# Substitutions in a minibinder against a SiaC family protein

The target is a SiaC family regulatory phosphoprotein domain-containing protein from Pseudomonadota.

Target sequence: MLLNIAATDRTPEIILSSQPAKLSIKGESYPEDVSAFYGQVIQAVNSLVESPAGELTVEIQLIYINSSSIKAIFRIFEGFDEYRKKGQNVSIQWLADEDDDIMQELGEDFIDRFPNLTIKTLST

Starting binder sequence: VLPRHRRLKDIRTFEELINEVEEDETLPETPEEIRAQRFLLDFLEKNLDIAEAVFREAGDGELLAEVPVLQARLAQFFAIYEAAVAQ

Folding the sequences together gives this model.
Amino acid sequence: MLLNIAATDRTPEIILSSQPAKLSIKGESYPEDVSAFYGQVIQAVNSLVESPAGELTVEIQLIYINSSSIKAIFRIFEGFDEYRKKGQNVSIQWLADEDDDIMQELGEDFIDRFPNLTIKTLST
Amino acid sequence: VLPRHRRLKDIRTFEELINEVEEDETLPETPEEIRAQRFLLDFLEKNLDIAEAVFREAGDGELLAEVPVLQARLAQFFAIYEAAVAQ
């Protein structure tokens, strides 16, 4: 287990394992200190990139996200792209409520920005 | 606390996100921060264009009139950002 961070009112649950390689990000994201919270996540993904453990599966289900968190998630996606460049498969599920237009559009923007990643949007 | 299930037809969603960008006085310094900032600004710009089209189709002149104000705020932030990065 590389990361196991419990959700709070302002921060999502983060679960990252290496065997199997899995990342789960679920909840609300508007941390008081975005660098402190997401810095550890970005560093853990970078560690996985440096010691790849096979296919990475990712599940992201955010019911709220602020502007600073969007930037942090983008940097995490860059980590996924680096993992793919190491010859590993990466599968990402972006789960958004059917009525959450902003979260739906954000998922589409990640698809457009990272065309070499397998990103699937799922309505919930 | 910001409302969940944010809709494109609700202009206040974009106001809140842009307010957060403006309140963040930190300028990106590293290439990683610059790319992340640019992604955020592009996301906001694209979605304002989509919202404008939605308001125009619905005939909501009051909401449609707010879009240029938000676009100008975002464009001004793009200009400030690009000037700072060029240094």
């Amino acid at each position: 287990m590389l990361l196991n961070i419990a959700a709070t009112d302002r921060t999502p649950e983060i679960i990252l394992s290496s065997q199997p390689a899995k990342l789960s990000i679920k909840g609300e994201s508007y941390p008081e200190d975005v660098s402190a919270f997401y810095g550890q996540v970005i560093q853990a993904v970078n560690s996985l990139v440096e010691s790849p453990a096979g296919e990475l599966t990712v599940e992201i289900q955010l019911i709220y996200i602020n502007s600073s968190s969007i930037k942090a998630i983008f940097r995490i996606f860059e980590g996924f792209d680096e993992y793919r460049k190491k010859g590993q498969n990466v599968s990402i599920q972006w789960l958004a409520d059917e009525d959450d237009d902003i979260m739906q559009e954000l998922g589409e923007d990640f698809i457009d920005r990272f065309p070499n990643l397998t990103i699937k949007t799922l309505s919930t | 606390v910001l409302p969940r299930h944010r809709r494109l037809k609700d202009i206040r969603t974009f106001e809140e996100l842009i307010n957060e960008v403006e309140e963040d006085e930190t300028l990106p310094e590293t290439p990683e921060e610059i790319r992340a900032q640019r992604f955020l600004l592009d996301f906001l710009e694209k979605n304002l264009d989509i919202a404008e089209a939605v308001f125009r189709e619905a005939g909501d002149g009051e909401l449609l009139a707010e879009v240029p104000v938000l676009q100008a705020r975002l464009a001004q932030f793009f200009a400030i950002y690009e000037a700072a990065v060029a240094q």

Every structure here is predicted, and every outcome comes from comparing those computed interfaces rather than from measurement.

1. Should we consider lysine in place of Arg6, in the binder's first helix, a downgrade from the starting design? No, it is predicted to be essentially a lateral move. In this model the arginine only grazes the target's Asp99 and Asp101, and lysine finds no lasting partner. Keeping a positive charge near those acids may be why little changes. The starting design remains the running best.

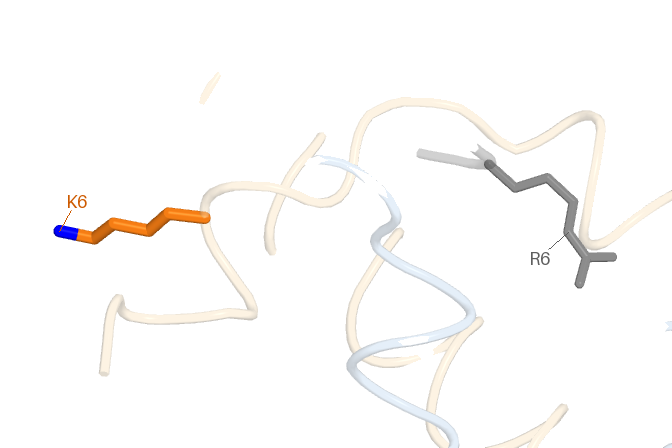
Lysine in place of Arg6, with the old binder laid onto the new pose, the old side chain gray and the new one orange; target residues, blue in close-ups, are too distant to be drawn here. These views use one predicted model apiece and draw its polar contacts as dashes; the text counts only contacts that most of the models share.

2. What's the verdict on tyrosine in place of Phe14, serine in place of Leu17 and valine in place of Leu40? Unfavourable, with weaker predicted binding. In the first helix, tyrosine rests on the target's Ile102 as phenylalanine does, but serine gives up leucine's packing on the target's Asn66 and Ser67 and a backbone hydrogen bond to Ser67. In the second helix, valine still meets the target's Ile70 and Lys71 but falls short of Ser67. Thinner packing is a plausible cause, though we cannot blame any one substitution. None is kept.

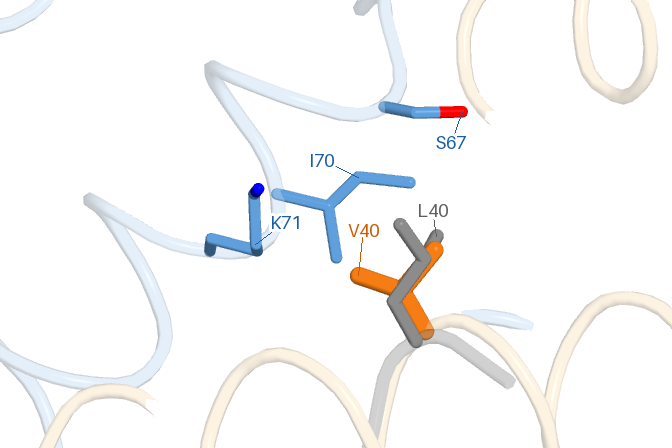
Valine in place of Leu40, with the target's Ser67, Ile70 and Lys71.

3. How does arginine in place of Lys46, in the second helix, look for binding? Promising: modelled binding improves. Both side chains form salt bridges with the target's Glu105 and Asp109, and arginine actually loses lysine's packing on Asp109. Its broader charged group might span the two acids more comfortably, but the contacts themselves do not explain the gain. This variant becomes the running best.

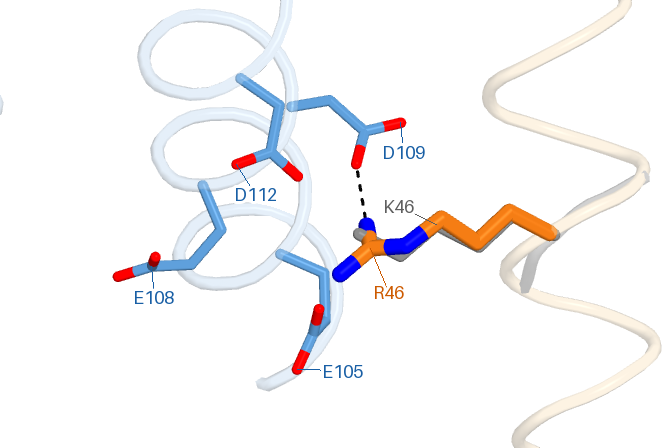
Arginine in place of Lys46, with the target's Glu105, Glu108, Asp109 and Asp112.

4. With tryptophan in place of Phe43, how well is this binder expected to bind? Probably less well than before. From the second helix, phenylalanine lies against the target's Ile70, Ile102, Glu105, Leu106 and Asp109. Tryptophan retains these partners except Glu105, which also loses touch with the binder's Asn47. The larger ring may fit awkwardly on a surface that phenylalanine already covers well, and Phe43 stays.

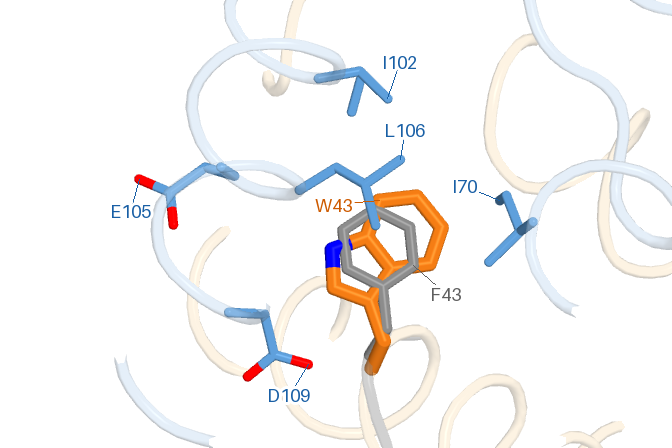
Tryptophan in place of Phe43, with the target's Ile70, Ile102, Glu105, Leu106 and Asp109.

5. Would isoleucine in place of Leu40 make the binder better? Probably not; it looks worse in the prediction. Either residue sits against the target's Ser67, Ile70 and Lys71, but with isoleucine the binder's Leu17 loses its backbone hydrogen bond to Ser67. Like the valine in step 2, isoleucine branches close to the backbone, which may suit this helical position less well even though its size matches leucine's. Leu40 is retained.

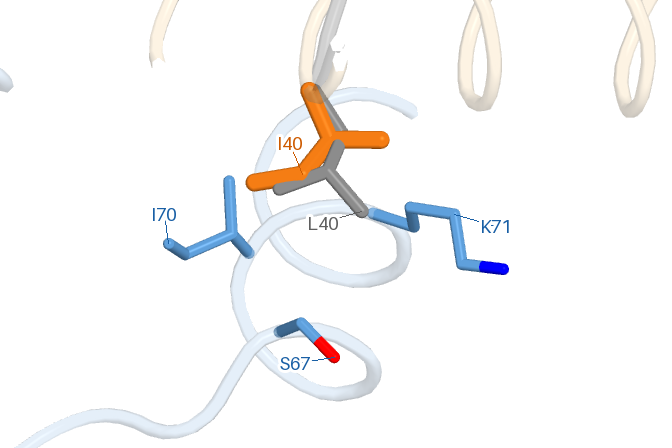
Isoleucine in place of Leu40, with the target's Ser67, Ile70 and Lys71.

6. Does asparagine in place of Arg6 count as a downgrade from the running best? Yes, a predicted downgrade. In the model of the running best, Arg6 now makes salt bridges with the target's Asp99 and Asp101, whereas the shorter, neutral asparagine only brushes them. Set beside the tolerated lysine of step 1, this suggests that a long, positive side chain matters here. Arg6 stays.

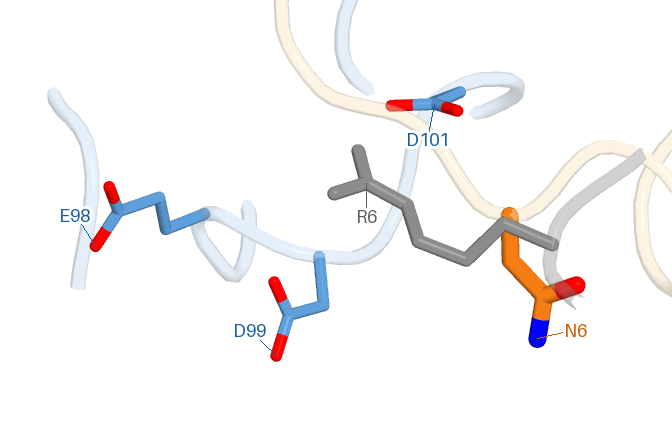
Asparagine in place of Arg6, with the target's Glu98, Asp99 and Asp101.

7. What's the verdict on arginine in place of Glu16, in the first helix? Favourable: predicted binding improves. Glutamate scarcely reaches the target's Tyr64, while arginine lies against it and hydrogen bonds to both Tyr64 and the backbone of neighbouring Ile65. A long hydrogen bond donor seems well suited to this target loop. Elsewhere, the binder's Arg6 adds packing and a hydrogen bond at the target's Asp99, and its Leu17 trades the bond to the target's Ser67 for contact with Ile70. Arg16 joins the running best.

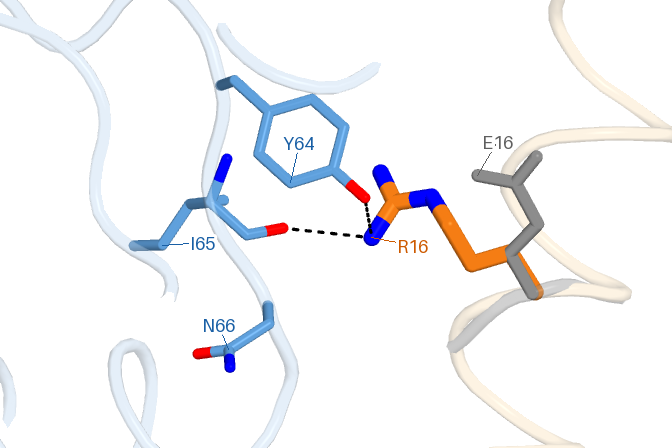
Arginine in place of Glu16, with the target's Tyr64, Ile65 and Asn66.

8. How does asparagine in place of Asp10, also in the first helix, look for binding? Unremarkable, with computed binding about unchanged. Both residues touch the target's Asp101 and Ile102, and asparagine replaces a close approach of negative charges with a hydrogen bond to Asp101. That sounds helpful, but the binder's Phe43 also slips off the target's Ile102, perhaps offsetting the benefit. The running best is unchanged.

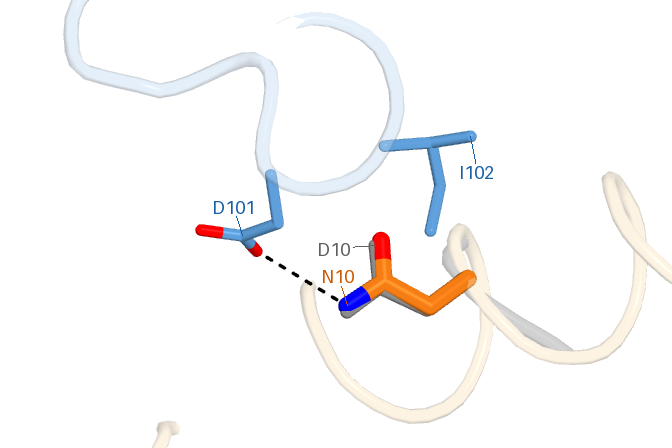
Asparagine in place of Asp10, with the target's Asp101 and Ile102.

9. With aspartate in place of Arg16, how well is the binder predicted to bind? Probably less well than before. The short acid keeps none of arginine's hold on the target's Tyr64 and Ile65. The binder's Arg6 also loses its salt bridges to the target's Asp99 and Asp101, and new packing elsewhere, on the target's Asp100 and Ser67, apparently does not compensate. Both acids have now fared worse than Arg16, which stays.

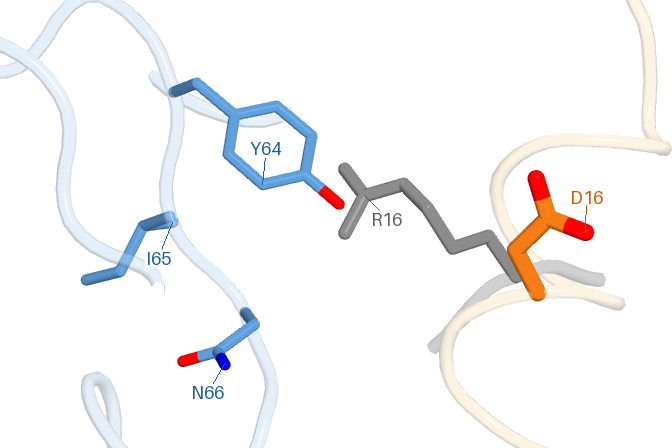
Aspartate in place of Arg16, with the target's Tyr64, Ile65 and Asn66.

10. Would alanine in place of Asp10, isoleucine in place of Leu17 and serine in place of Asn47 make the binder better? Probably not; the prediction looks unchanged. Alanine removes the like charge beside the target's Asp101 and touches only Ile102. Isoleucine keeps the target's Ser67 but lets go of Asn66 and Ile70. Serine, in the second helix, turns packing on the target's Glu105 into a hydrogen bond, while the binder's Arg46 loses its bridge to that acid. Gains and losses may cancel, and nothing is carried forward.

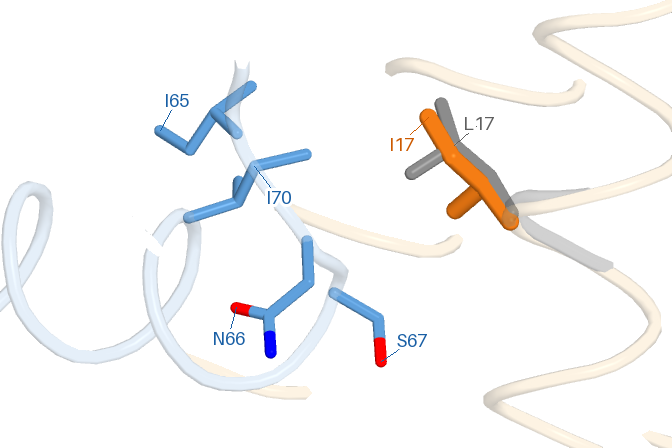
Isoleucine in place of Leu17, with the target's Ile65, Asn66, Ser67 and Ile70.

11. Should we regard asparagine in place of both Glu20 and Val21, together with threonine in place of Ala36, as a downgrade? Yes, and the predicted drop is large. In the first helix, Asn20 loses glutamate's packing on the target's Asn66 and its hydrogen bonds to Ser67, although Asn21 bonds to that serine, which valine hardly reaches. In the second helix, threonine adds the target's Arg75 to alanine's partners, Lys71 and Phe74. Lost hydrogen bonds, a lost hydrophobic side chain or crowding could each contribute, and this step cannot separate them. All are dropped.

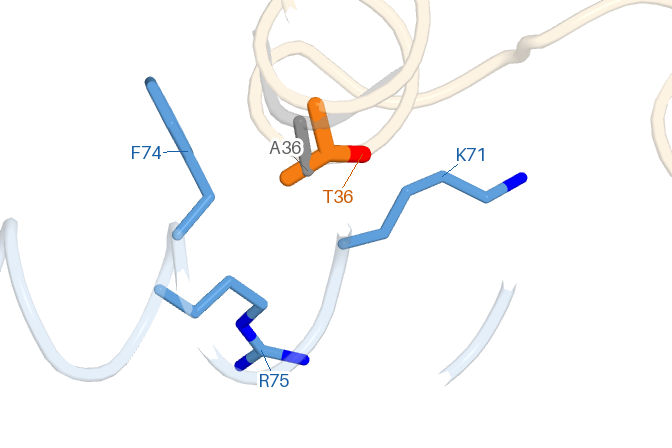
Threonine in place of Ala36, with the target's Lys71, Phe74 and Arg75.

12. What's the verdict on serine in place of Arg6? Unfavourable, with weaker modelled binding. Arginine pairs with the target's Asp99 and Asp101 and hydrogen bonds to the backbone of Asp99, while serine holds on to nothing. As with asparagine, a short, neutral residue seems a poor match for this acidic patch. We keep Arg6.

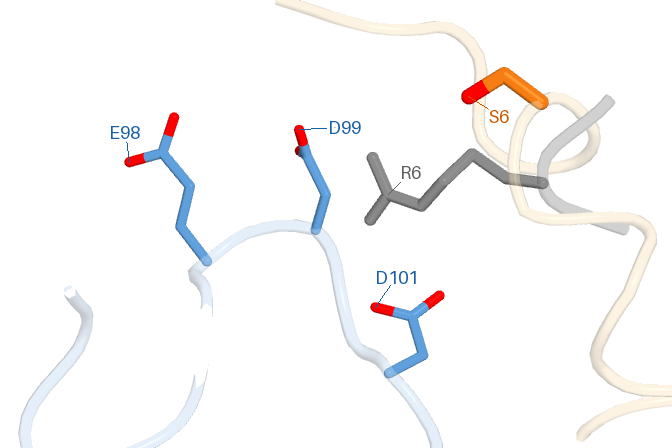
Serine in place of Arg6, with the target's Glu98, Asp99 and Asp101.

13. How does valine in place of Arg35, in the second helix, look for binding? Unremarkable; predicted binding holds about level. Valine preserves the contact with the target's Phe74. It gives up a salt bridge to the target's Glu78, but also removes a positive charge from beside the target's Arg113, so the attraction and repulsion may have roughly balanced. Arg35 remains in the running best.

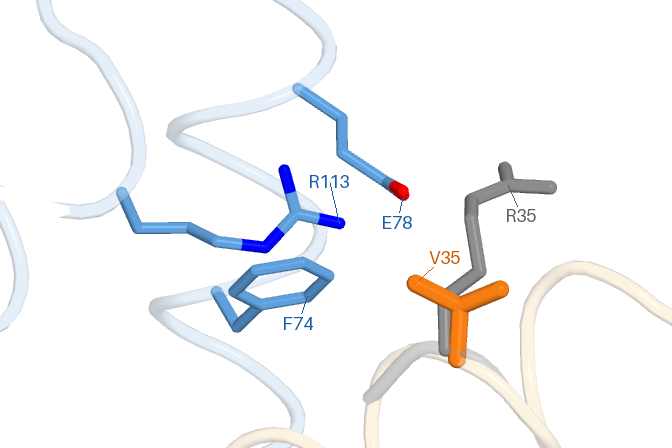
Valine in place of Arg35, with the target's Phe74, Glu78 and Arg113.

14. With glutamate in place of Gln76, how well should we expect the binder to bind? Probably about as well as before. This position is in the third helix, and neither side chain engages the target consistently, which is presumably why the added charge makes little difference. The substitution is not kept.

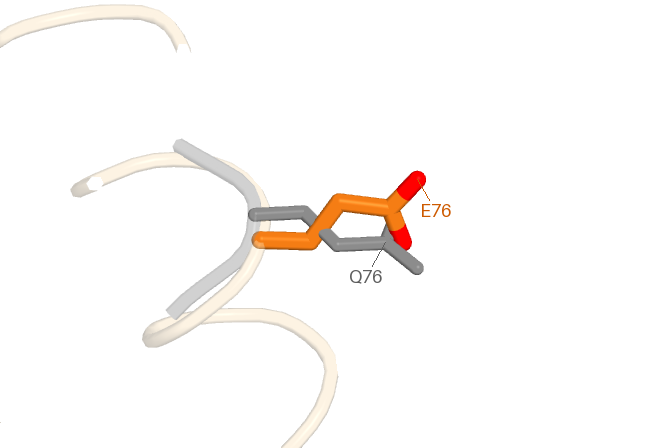
Glutamate in place of Gln76, with no target residue near enough to be drawn.

15. Would asparagine in place of Asp10, lysine in place of Arg46 and glutamine in place of Phe77 make the binder better? Probably, yes, according to the prediction. Asn10 again replaces a like-charge pairing with a hydrogen bond to the target's Asp101. Lys46 bridges the target's Asp109 and Asp112, where arginine bridges Glu105 and Asp109. Position 77, in the third helix, has no lasting target contact either way. Asn10 alone is neutral in step 8, and arginine beats lysine in step 3, so the credit belongs to the combination, for reasons the contacts leave unclear. All three enter the running best.

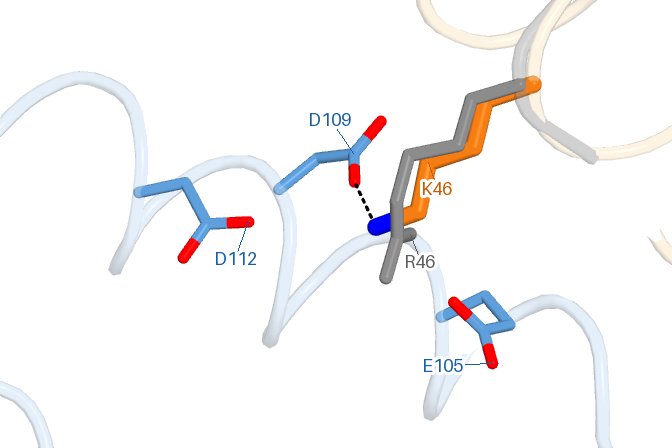
Lysine in place of Arg46, with the target's Glu105, Asp109 and Asp112.

16. Is glutamine in place of Glu20 a downgrade from the running best? No, essentially a lateral move in the computed ranking. Glutamine gives up a hydrogen bond to the target's Ser67 but still bonds to its backbone and leans on neighbouring Asn66. Since the shorter asparagine of step 11 loses these contacts, reach may matter more than charge here. Glu20 stays.

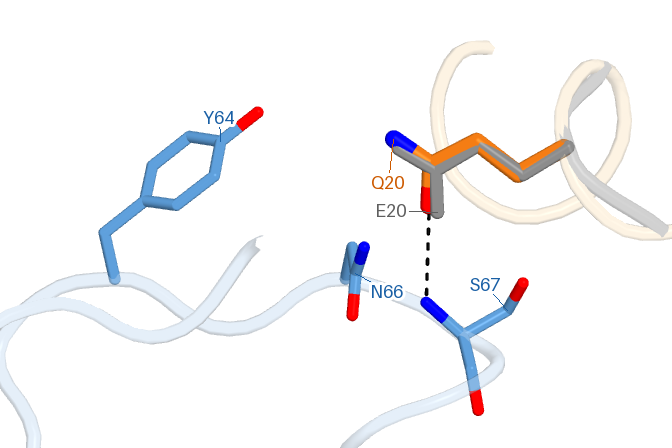
Glutamine in place of Glu20, with the target's Tyr64, Asn66 and Ser67.

17. What's the verdict on isoleucine in place of Asn10, glutamine in place of Arg16 and tyrosine in place of Leu17? Neutral, with predicted binding about the same. Isoleucine touches the target's Asp101 but loses the hydrogen bond to it and the contact with Ile102. Glutamine releases the target's Tyr64 and Ile65. Tyrosine keeps leucine's packing partners and adds its own hydrogen bond to the backbone of Ile65, so it may partly stand in for the arginine, though it is not tested alone. The running best stands.

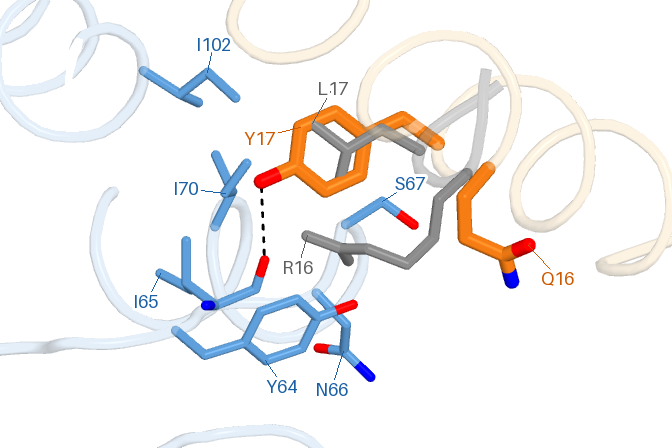
Tyrosine in place of Leu17 and glutamine in place of Arg16, with the target's Tyr64, Ile65, Asn66, Ser67, Ile70 and Ile102.

18. How does arginine in place of Glu32, in the second helix, look for binding? Unremarkable, with little change expected. Glutamate rests against the target's Arg75, whereas arginine brings a like charge close to it, and the binder's Gln37 stops packing against the target's Lys71. Both changes sound costly, so the contacts do not account for the level result. Glu32 is retained.

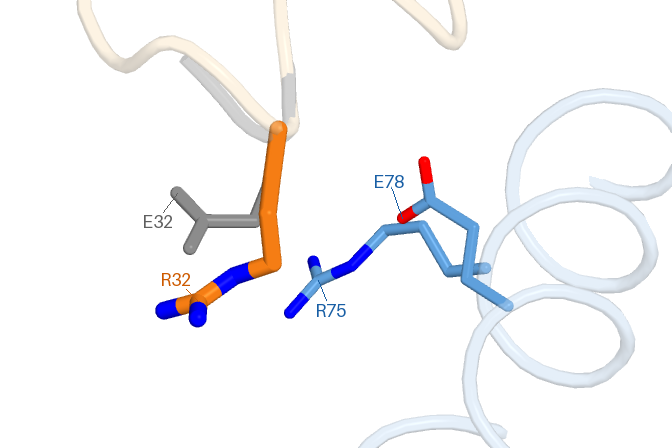
Arginine in place of Glu32, with the target's Arg75 and Glu78.

19. With glycine in place of Asn47, how well is the binder predicted to bind? Probably about as well as before. Glycine all but loses asparagine's contact with the target's Glu105, but the binder's Ile50 now meets that residue, perhaps compensating. The binder's Gln37 and Phe43 lose packing on the target's Lys71 and Ile102 respectively, with no evident net cost. Asn47 stays.

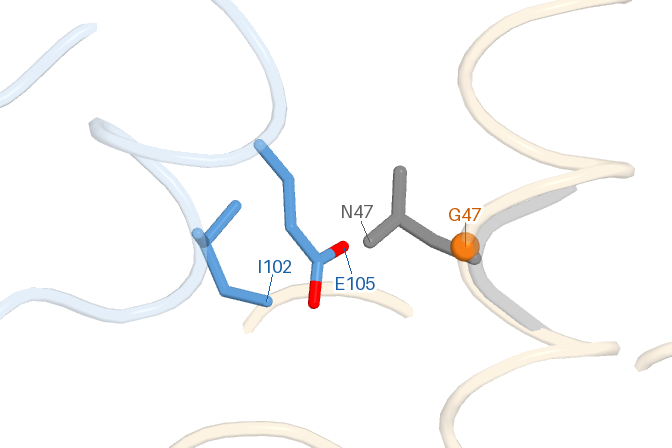
Glycine in place of Asn47, with the target's Ile102 and Glu105.

The best design overall comes from step 15. It ranks far above the start in the predictions, and its interface is modelled with confidence. It carries Asn10, Arg16 and Gln77, with position 46 back at the original lysine.

Final binder sequence: VLPRHRRLKNIRTFERLINEVEEDETLPETPEEIRAQRFLLDFLEKNLDIAEAVFREAGDGELLAEVPVLQARLAQQFAIYEAAVAQ

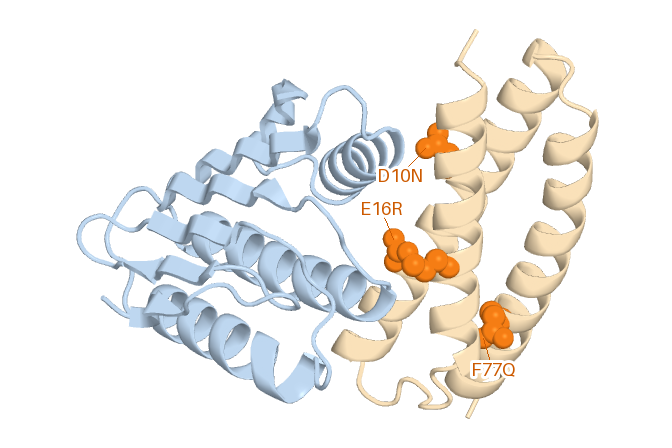
The whole final complex, with the target pale blue, the binder pale orange and the side chains that differ from the start as orange spheres.

What, then, does this target want from a binder? The predictions favour a closely fitted hydrophobic face on the second helix. The binder's Phe39, Leu40 and Phe43 gather around the target's Ile70, with the rings extending to Leu106. Leucine is preferred at 40 and phenylalanine at 43, while the case for Phe39 rests on its contacts alone. Alongside them, lysine or arginine at 46 pairs with the target's acids around Asp109.

On the first helix, the predictions favour reach: a long, positive side chain at 6 for the target's Asp99 and Asp101, arginine at 16 for its Tyr64 and Ile65, and glutamate or glutamine at 20 for its Ser67. The best design also has a neutral asparagine at 10 and a hydrophobic leucine at 17. Binder positions 32, 35, 47 and 76 tolerate the substitutions tried.

The predictions argue against short, neutral residues at 6, acids at 16, branching near the backbone at 40 and tryptophan at 43, and most strongly against combining asparagines at 20 and 21 with threonine at 36.